The target was an SMI1/KNR4 family protein from Streptomyces.

Target sequence: MTLRRSGPSCPVASAAFLSADETTAWFRAWTGNGDLNGDGFRVFGQDGTGGYAAFWLIRRGRALVEQPVVFLGSEGETGVVACNLAGFLWLLADGFGPWEAATSYEPDRVPRANRELTAIAEDFAPHLRASATAVTEQATREFPDFGDTIMELCR

Starting nanobody binder, numbered sequentially along its chain: QVQLQESGGGLVQPGGSLRLSCAASGFTFPIYAMGWFRQAPGKEREFVAASNLAFRYTNYADSVKGRFTISTDNAKNTVYLQMNSLNSGDTAVYYCAAMVTLSRDISTPGKYNYWGQGTQVTVSS

In silico complex, binder last:
């Protein structure tokens, strides 16, 4: 059984965000903690490993595209994978999925760039191109405690 | 200039109610939790209520559960403490605090990085 996936993961599996009720049910199931609710997240995608990518609504009063992107994997892989949507799109364009970003999987491995996602990233944020490594390192510097703290809330 | 400003304290009779407000200003970085603490003369500062804004849960001291309610207004950068059924044991200076280093523990004063000046609540017949 493969405990991880490699190569490009498709983070967009839905045409819409999860509903508030769906997000809360998922977050409670993921953490095993019924005292939490999911209102701090906007889940927008699921990767090939079954993990969820979401905006984390921690920058009070800011637009959704300015919020950090987090990954919560089906087997507990977790982290802030980009500081904002622009970073996340360039991460994907570089051939990394959110699972690979959250786990720092095979940092020596060079995935193939994704032409369609590169076009989307260039259309959205043409002057903010960065390597997947640069994107994830900035996210970890800005939000170093996310993973450990959420795991401490699990039951 | 990061600032927390409490208001709403005062004198109230036993059984009465007060609503405290705490306005946060100047924060250009995330606030992960906001809490209320209180200190009576000669006593240590004690936890009253807090809201974790990162993962969306609240916690209350046992002595205030069912009587006090914490709430937030993110559009106004304000946290509130509704205090009902007040008694003489609630007499204290009430402090608002903000946590900017993420932690699951929102009940310990040492986890909070910024503090207001305090507002006096006095319950007296």
């Amino acid at each position: 059984m493969t405990l991880r996936r490699s190569g490009p993961s498709c983070p967009v599996a839905s045409a819409a965000f999860l509903s508030a009720d769906e997000t809360t049910a998922w977050f409670r199931a993921w953490t095993g903690n019924g005292d939490l609710n999911g209102d701090g997240f906007r889940v927008f995608g699921q990767d090939g490993t079954g993990g969820y990518a979401a905006f984390w609504l921690i920058r009070r009063g800011r637009a959704l595209v300015e919020q950090p992107v987090v990954f919560l994997g089906s087997e507990g892989e977790t982290g802030v994978v980009a500081c904002n949507l622009a970073g996340f799109l360039w991460l994907l364009a570089d051939g990394f999925g959110p699972w690979e970003a959250a786990t720092s999987y095979e940092p020596d491995r060079v995935p193939r760039a994704n032409r369609e996602l590169t076009a989307i990233a260039e259309d959205f944020a043409p002057h903010l191109r960065a390597s997947a490594t640069a994107v994830t390192e900035q996210a970890t510097r800005e939000f170093p405690d996310f993973g450990d703290t959420i795991m401490e809330l699990c039951r | 200039q990061v600032q927390l400003q409490e208001s709403g304290g005062g004198l109230v009779q036993p059984g009465g109610s007060l609503r405290l407000s705490c306005a946060a200003s100047g924060f250009t970085f995330p606030i992960y939790a906001m809490g209320w603490f209180r200190q009576a003369p000669g006593k240590e500062r004690e936890f009253v209520a807090a809201s974790n804004l990162a993962f969306r849960y609240t916690n209350y001291a046992d002595s205030v559960k069912g009587r006090f309610t914490i709430s937030t207004d993110n559009a106004k950068n304000t946290v509130y403490l509704q205090m009902n059924s007040l008694n003489s044991g609630d007499t204290a200076v009430y402090y608002c605090a903000a946590m900017v280093t993420l932690s699951r523990d929102i009940s310990t004063p040492g986890k909070y990085n910024y503090w207001g000046q305090g507002t006096q609540v006095t319950v007296s017949s």

Every structure and effect on binding described here was predicted by computer, not measured.

## Phe55 to Gly

It would seem that swapping the binder's Phe55 to Gly left predicted affinity far lower. In the starting design, our first baseline, this CDR2 ring sat against the target's Phe41, Phe146, Thr149, Ile150 and Leu153, a largely hydrophobic patch. With glycine, the binder could not be placed reliably. Removing the side chain probably removed an anchor, and Phe55 stayed.

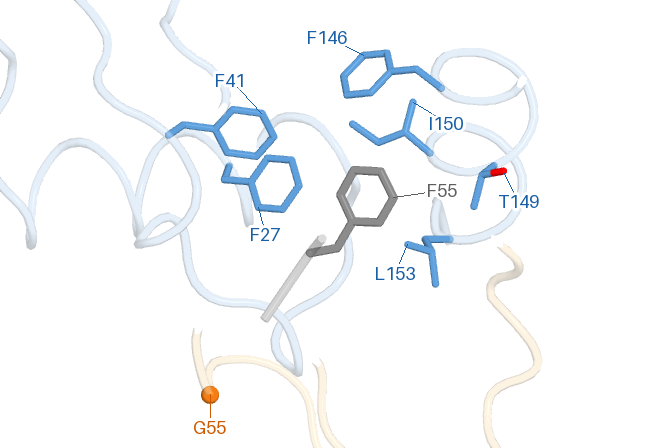
Phe55 to Gly overlaid on the baseline pose near target Phe41, Phe146 and Leu153, with the old residue gray, the new orange and the target's residues blue. Only one of the repeated predictions is pictured each time, with dashes for its possible hydrogen bonds; some don't hold up in repeat predictions, and the text doesn't count them.

## Phe29 to Asp

The Phe29 to Asp variant's predicted affinity increased. Neither residue made a lasting contact with the target from this CDR1 position, so the contacts did not explain the gain. Asp29 entered the baseline.

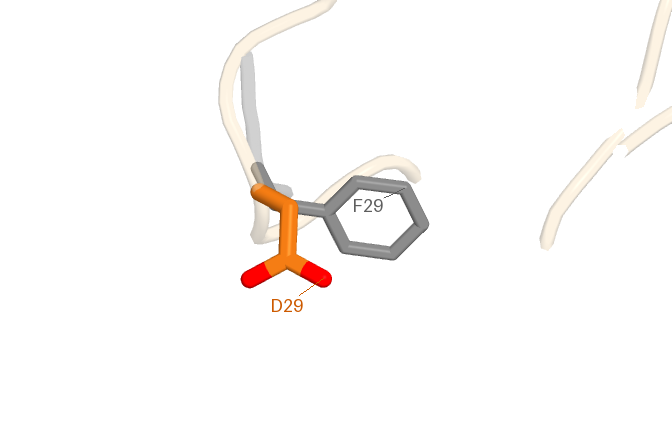
Phe29 to Asp, with no target residue near enough to be drawn.

## Phe55 to Trp and Leu102 to Phe

Judged against the baseline, the variant with Phe55 to Trp and Leu102 to Phe had a far looser modelled hold. Phe55 had occupied the hydrophobic patch, while Leu102 in CDR3 had rested on target Asp145 and Thr149. With both enlarged, no dependable binding arrangement emerged. Crowding against the target's helix was a plausible cause, though neither swap could be blamed alone. Both were dropped.

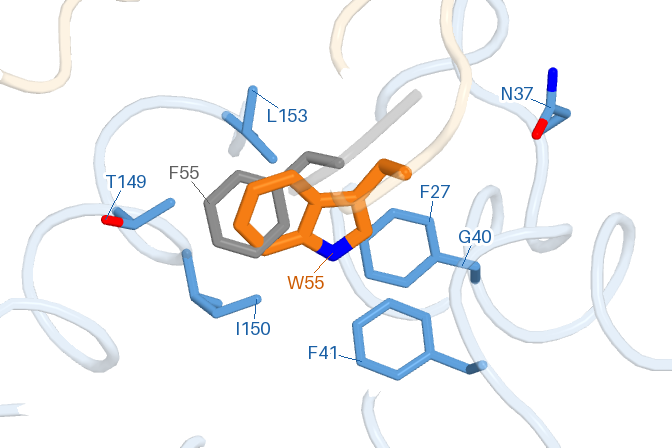
Phe55 to Trp near target Phe41, Thr149, Ile150 and Leu153.

## Arg104 to Ile

So here was the deal with Arg104 to Ile: the variant was predicted to bind better. The CDR3 arginine had lain against target Glu152 and Leu153, forming a salt bridge with the glutamate. Isoleucine kept both neighbours and gave up the bridge. An exposed salt bridge often contributes little, because both charges are already well served by water, and a compact nonpolar side chain may have suited this helix surface better. Ile104 was carried forward.

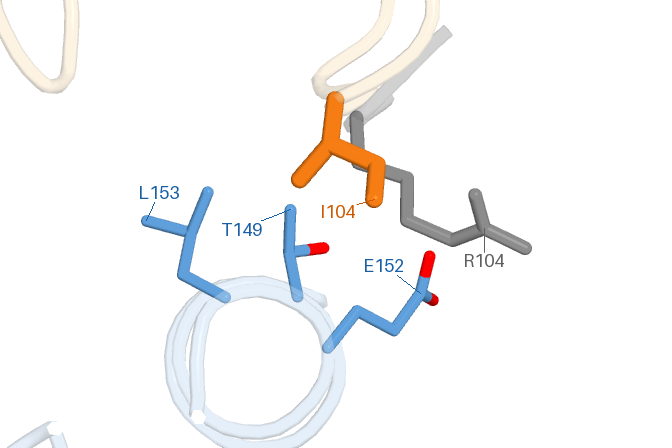
Arg104 to Ile beside target Thr149, Glu152 and Leu153.

## Tyr32 to Lys

The short version for Tyr32 to Lys: much worse predicted binding. The CDR1 tyrosine had leaned on target Trp56 and Ile58, whereas lysine found no consistent partner. Elsewhere, binder Lys76 gained a backbone hydrogen bond to target Arg60, and binder Leu102 reached target Trp56, but these did not compensate. A flexible, charged chain was presumably a poor substitute for a flat ring on this nonpolar surface. Tyr32 stayed.

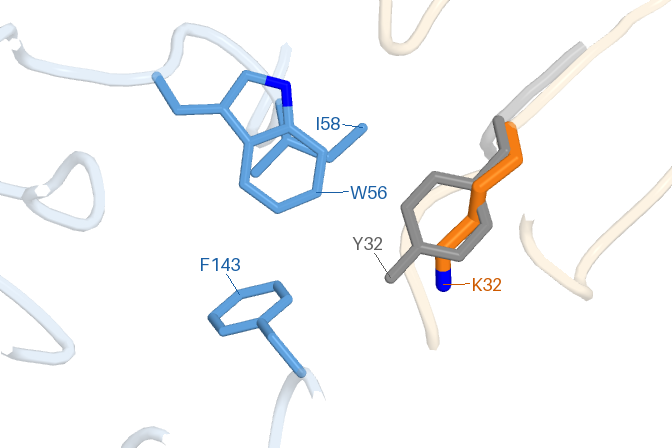
Tyr32 to Lys with target Trp56, Ile58 and Phe143.

## Tyr32 to His

With Tyr32 to His, the binder appeared to bind far less tightly in the prediction. Histidine kept the contact with target Ile58 but lost target Trp56, which binder Leu102 touched instead. Aromatic character alone was apparently insufficient: the smaller, more polar ring may have been unable to span the surface that tyrosine covered. The baseline stood.

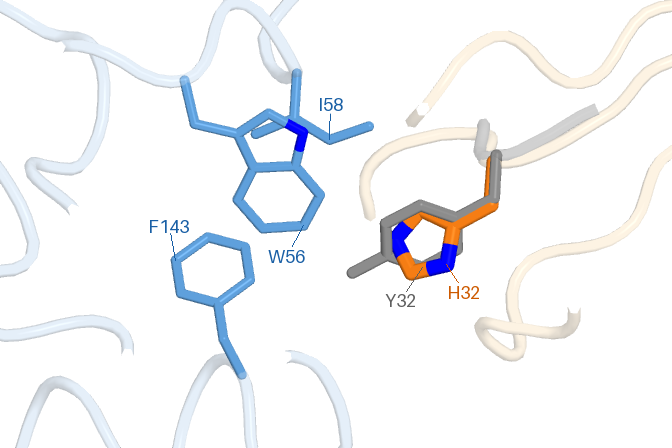
Tyr32 to His with target Trp56, Ile58 and Phe143.

## Phe55 to Asp

It would seem that Phe55 to Asp left computed affinity far lower. Where phenylalanine had nestled among target Phe41, Phe146 and their neighbours, aspartate gave no trustworthy placement of the binder. Burying a carboxylate means stripping away its water, and this patch probably offered little to repay that cost. The swap was discarded.

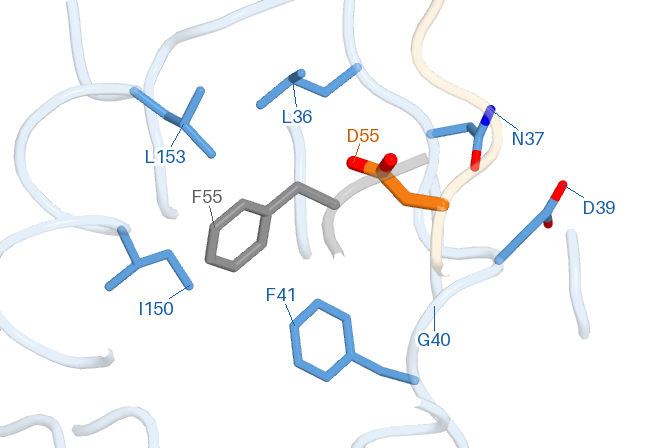
Phe55 to Asp overlaid on the baseline pose near target Asp39, Phe41, Ile150 and Leu153.

## Leu53 to Trp and Arg56 to Leu

Predicted affinity was roughly maintained in the variant combining Leu53 to Trp and Arg56 to Leu, both in CDR2. Tryptophan lay against target Arg60, as Leu53 had. Leu56 preserved the arginine's packing on target Asp39 and Gly40 but lost its backbone hydrogen bond to target Asn37 and its hydrogen bond to the backbone of target Leu57. The binder's framework residue Asp73 also lost a backbone hydrogen bond to Arg60.

On the other hand, a positive charge had been removed from beside Arg60. Relief of that repulsion may have offset the lost bonds, although the paired swaps left this uncertain. Neither was kept.

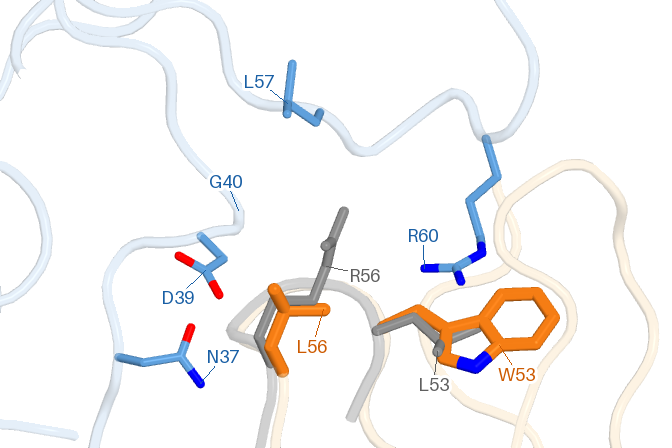
Arg56 to Leu and Leu53 to Trp near target Asn37, Asp39, Gly40 and Arg60.

## Pro30 to Leu and Arg56 to Thr

Judged against the baseline, the variant with Pro30 to Leu and Arg56 to Thr had a firmer predicted hold. In CDR1, proline had touched only target Ile58, while leucine also reached target Arg59 and Phe143. Binder Thr56 retained the backbone hydrogen bond to target Asn37, added a side-chain hydrogen bond to it, and stayed against target Asp39. It gave up the contacts with target Gly40 and Leu57, along with the like charge near target Arg60.

Broader nonpolar packing, the new hydrogen bond and reduced repulsion could each have helped, but neither swap was tested alone. Both joined Asp29 and Ile104 in the baseline.

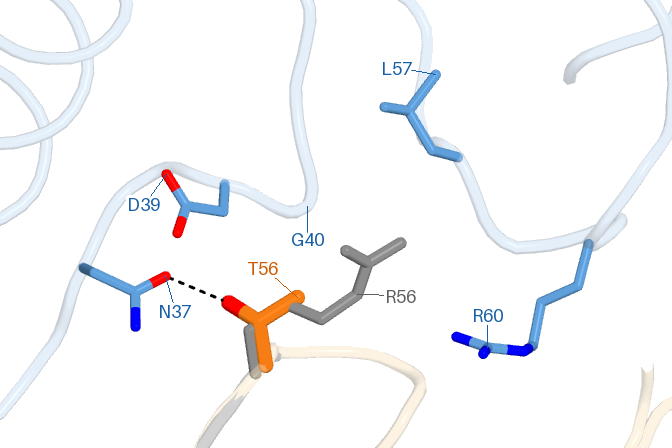
Arg56 to Thr near target Asn37, Asp39 and Arg60.

## Phe55 to Leu

Here was the deal with Phe55 to Leu: predicted binding was far worse. Of the ring's partners on the target, leucine retained only Leu153. Binder Thr56 gained a hydrogen bond to the backbone of target Asn37, but binder Ala54 and Ile104 stopped packing on target Trp56 and Thr149, respectively, and binder Asp73 lost its bond to target Arg60. Leucine, although hydrophobic, probably underfilled the patch and let the surrounding interface shift. Phe55 was retained.

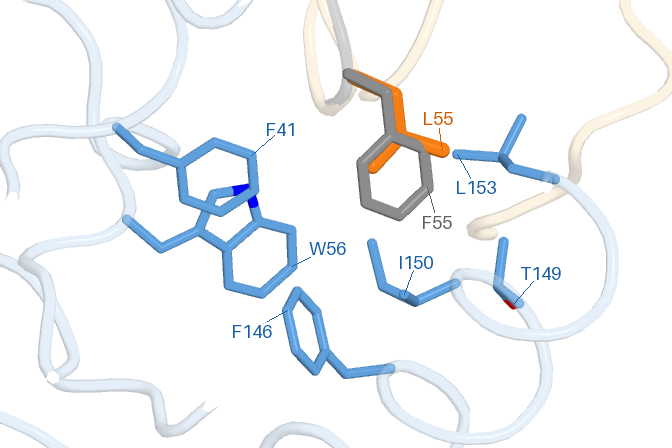
Phe55 to Leu with target Phe41, Phe146, Ile150 and Leu153.

## Tyr32 to Asn and Leu53 to Lys

The short version for Tyr32 to Asn with Leu53 to Lys: much weaker binding was expected. The original residues had covered target Trp56, Ile58 and Arg60, and the variant had no convincing bound position. Asparagine lacked the ring, and lysine may have brought a repelling charge toward Arg60, but their effects could not be separated. Both were dropped.

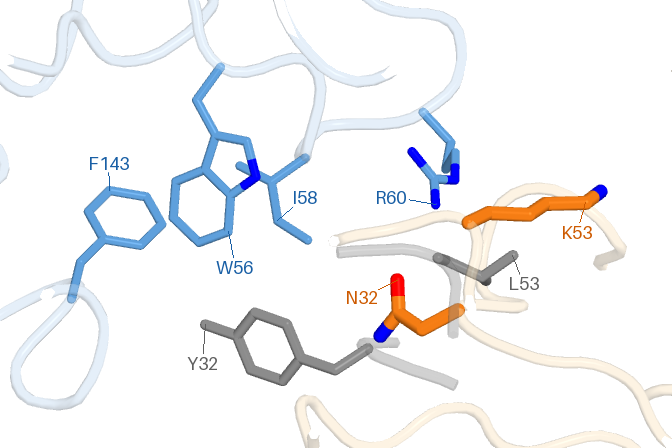
Tyr32 to Asn and Leu53 to Lys with target Trp56, Ile58 and Arg60.

## Tyr32 to Ile and Ser103 to Asp

With Tyr32 to Ile and Ser103 to Asp, the modelled binder appeared to bind far less tightly. Ile32 lost target Trp56 and merely grazed target Ile58. In CDR3, Asp103 lost the serine's faint contact with target Thr149. Binder Leu30 also came away from target Ile58, Arg59 and Phe143.

New contacts did form: a backbone hydrogen bond from binder Thr28 to target Arg60, a salt bridge from binder Asp29 to target Arg62, and packing of binder Phe55 on target Trp56. This suggested that CDR1 had shifted and traded packing for less useful polar contacts, though neither swap was isolated. The baseline was unchanged.

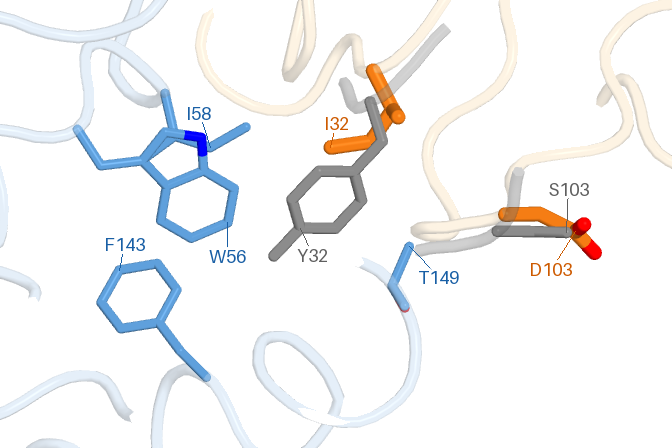
Tyr32 to Ile and Ser103 to Asp with target Trp56, Ile58, Phe143 and Thr149.

## Ile104 to Asp

It would seem that Ile104 to Asp left predicted affinity lower. In this baseline, isoleucine lay along target Thr149, Glu152 and Leu153. Aspartate kept Glu152 and Leu153 but set its negative charge beside the glutamate's. Binder Leu102 also lost target Phe146, and binder Asp73 lost its bond to target Arg60. Repulsion and reduced nonpolar packing were the likely costs, and Ile104 stayed.

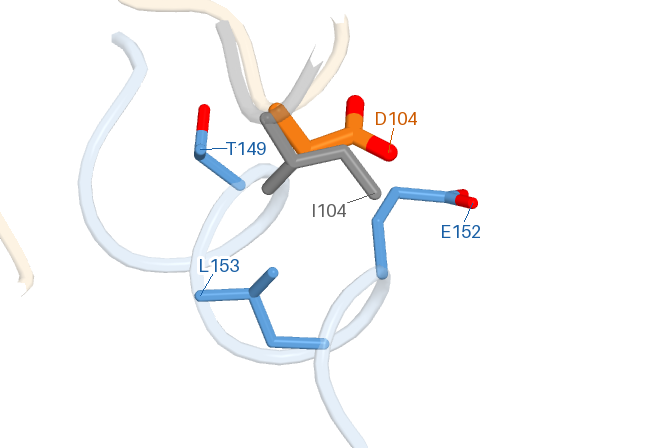
Ile104 to Asp beside target Thr149, Glu152 and Leu153.

## Phe55 to Ile

The Phe55 to Ile variant's computed affinity decreased sharply. Isoleucine touched the target's Phe27 and Leu153 but no longer its Phe41, Phe146, Thr149 or Ile150. A new hydrogen bond from binder Thr56 to the backbone of target Gly40 did not make up the difference. As with leucine, a branched aliphatic chain seemed unable to match the ring's reach and flat shape. The swap was not kept.

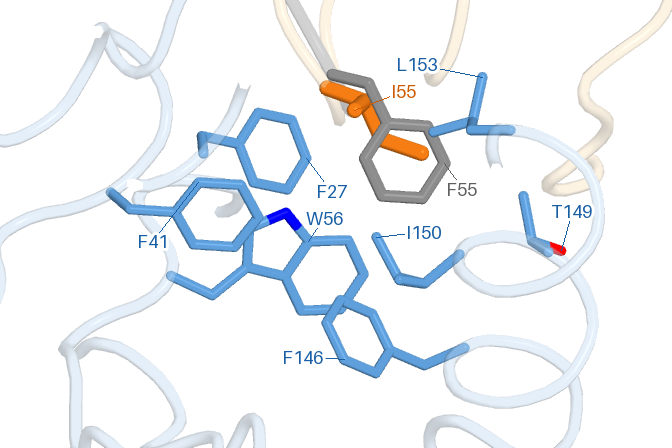
Phe55 to Ile with target Phe27, Phe41, Phe146 and Leu153.

## Tyr32 to Leu

Judged against the baseline, the Tyr32 to Leu variant's predicted hold was far looser. Leucine kept target Ile58 but lost target Trp56. Binder Phe55 and Leu102 now touched that tryptophan, while binder Ala54 no longer packed against it. Target Arg60 gained a backbone hydrogen bond with binder Ile31 and lost the one with binder Asp73, and binder Leu30 left target Phe143. Contacts with Trp56 from other loops again seemed unable to stand in for the tyrosine, which remained in the baseline.

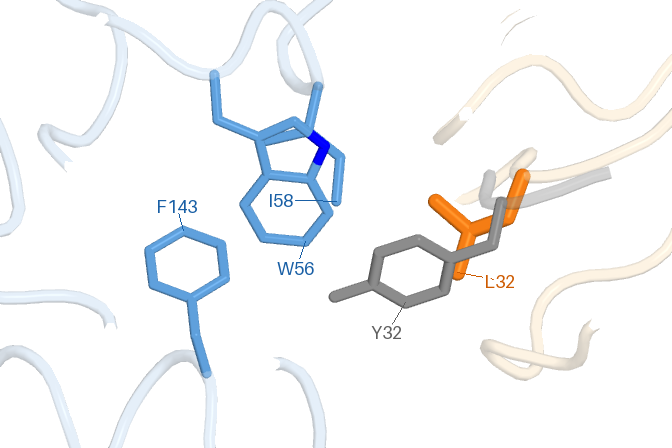
Tyr32 to Leu with target Trp56, Ile58 and Phe143.

## Leu30 to Phe

As for Leu30 to Phe, the variant was predicted to bind far worse. Phenylalanine met the same target residues as leucine, namely Ile58, Arg59 and Phe143, and the only loss was between binder Leu102 and target Phe146. The larger ring may have fitted awkwardly, but the contacts did not account for so large a drop. Leu30 stayed.

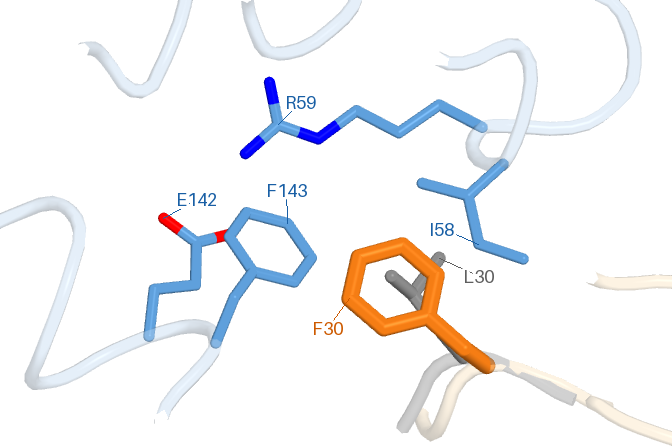
Leu30 to Phe beside target Ile58, Arg59, Glu142 and Phe143.

## Leu53 to Ile

The short version for Leu53 to Ile: likely no real change in predicted binding. Either side chain rested on target Arg60, and binder Leu102 gained a contact with target Trp56 to no evident benefit. The position seemed indifferent to this change in branching, and the baseline kept Leu53.

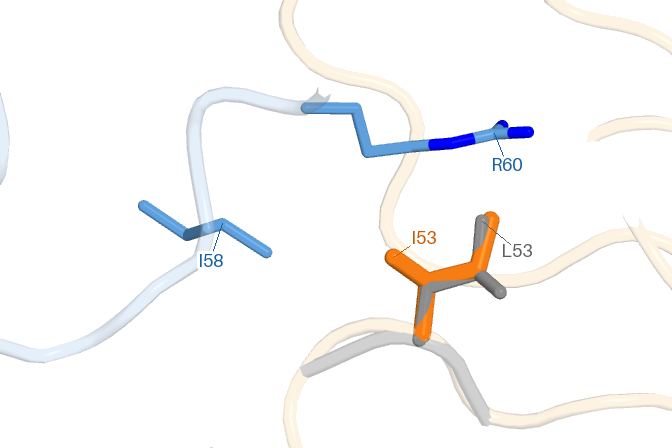
Leu53 to Ile beside target Ile58 and Arg60.

## What the predictions favored

The best design combined Phe29 to Asp, Pro30 to Leu, Arg56 to Thr and Arg104 to Ile. It was predicted to bind far better than the starting nanobody, with a confidently modelled interface.

Final sequence: QVQLQESGGGLVQPGGSLRLSCAASGFTDLIYAMGWFRQAPGKEREFVAASNLAFTYTNYADSVKGRFTISTDNAKNTVYLQMNSLNSGDTAVYYCAAMVTLSIDISTPGKYNYWGQGTQVTVSS

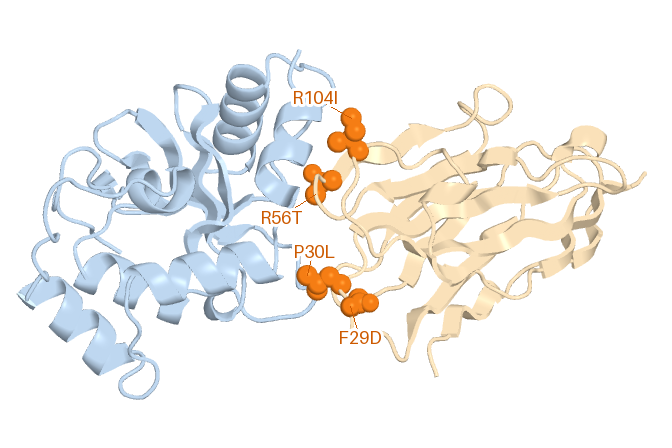
The final complex, with the target pale blue, the binder pale orange and the side chains that differ from the start as orange spheres.

Above all, the predictions favored two aromatic residues on the binder: Phe55 on the hydrophobic patch around target Phe41, Phe146, Ile150 and Leu153, and Tyr32 across target Trp56 and Ile58. Every variant that replaced either fared far worse, even when the replacement was hydrophobic.

Around these, they favored medium-sized nonpolar side chains: Leu30 against target Ile58, Arg59 and Phe143, and Leu102 and Ile104 along the target's helix, although Leu102 was never varied alone. Binder Thr56, small and able to hydrogen-bond to target Asn37, was favored in combination with Leu30, and Asp29 was favored for reasons the contacts did not reveal. Binder position 53 accepted leucine or isoleucine about equally.

The choices to avoid on the binder, according to the predictions, were smaller, aliphatic or charged residues at 32 and 55, phenylalanine at 30, enlarging 55 and 102 together, and a negative charge at 104 beside target Glu152.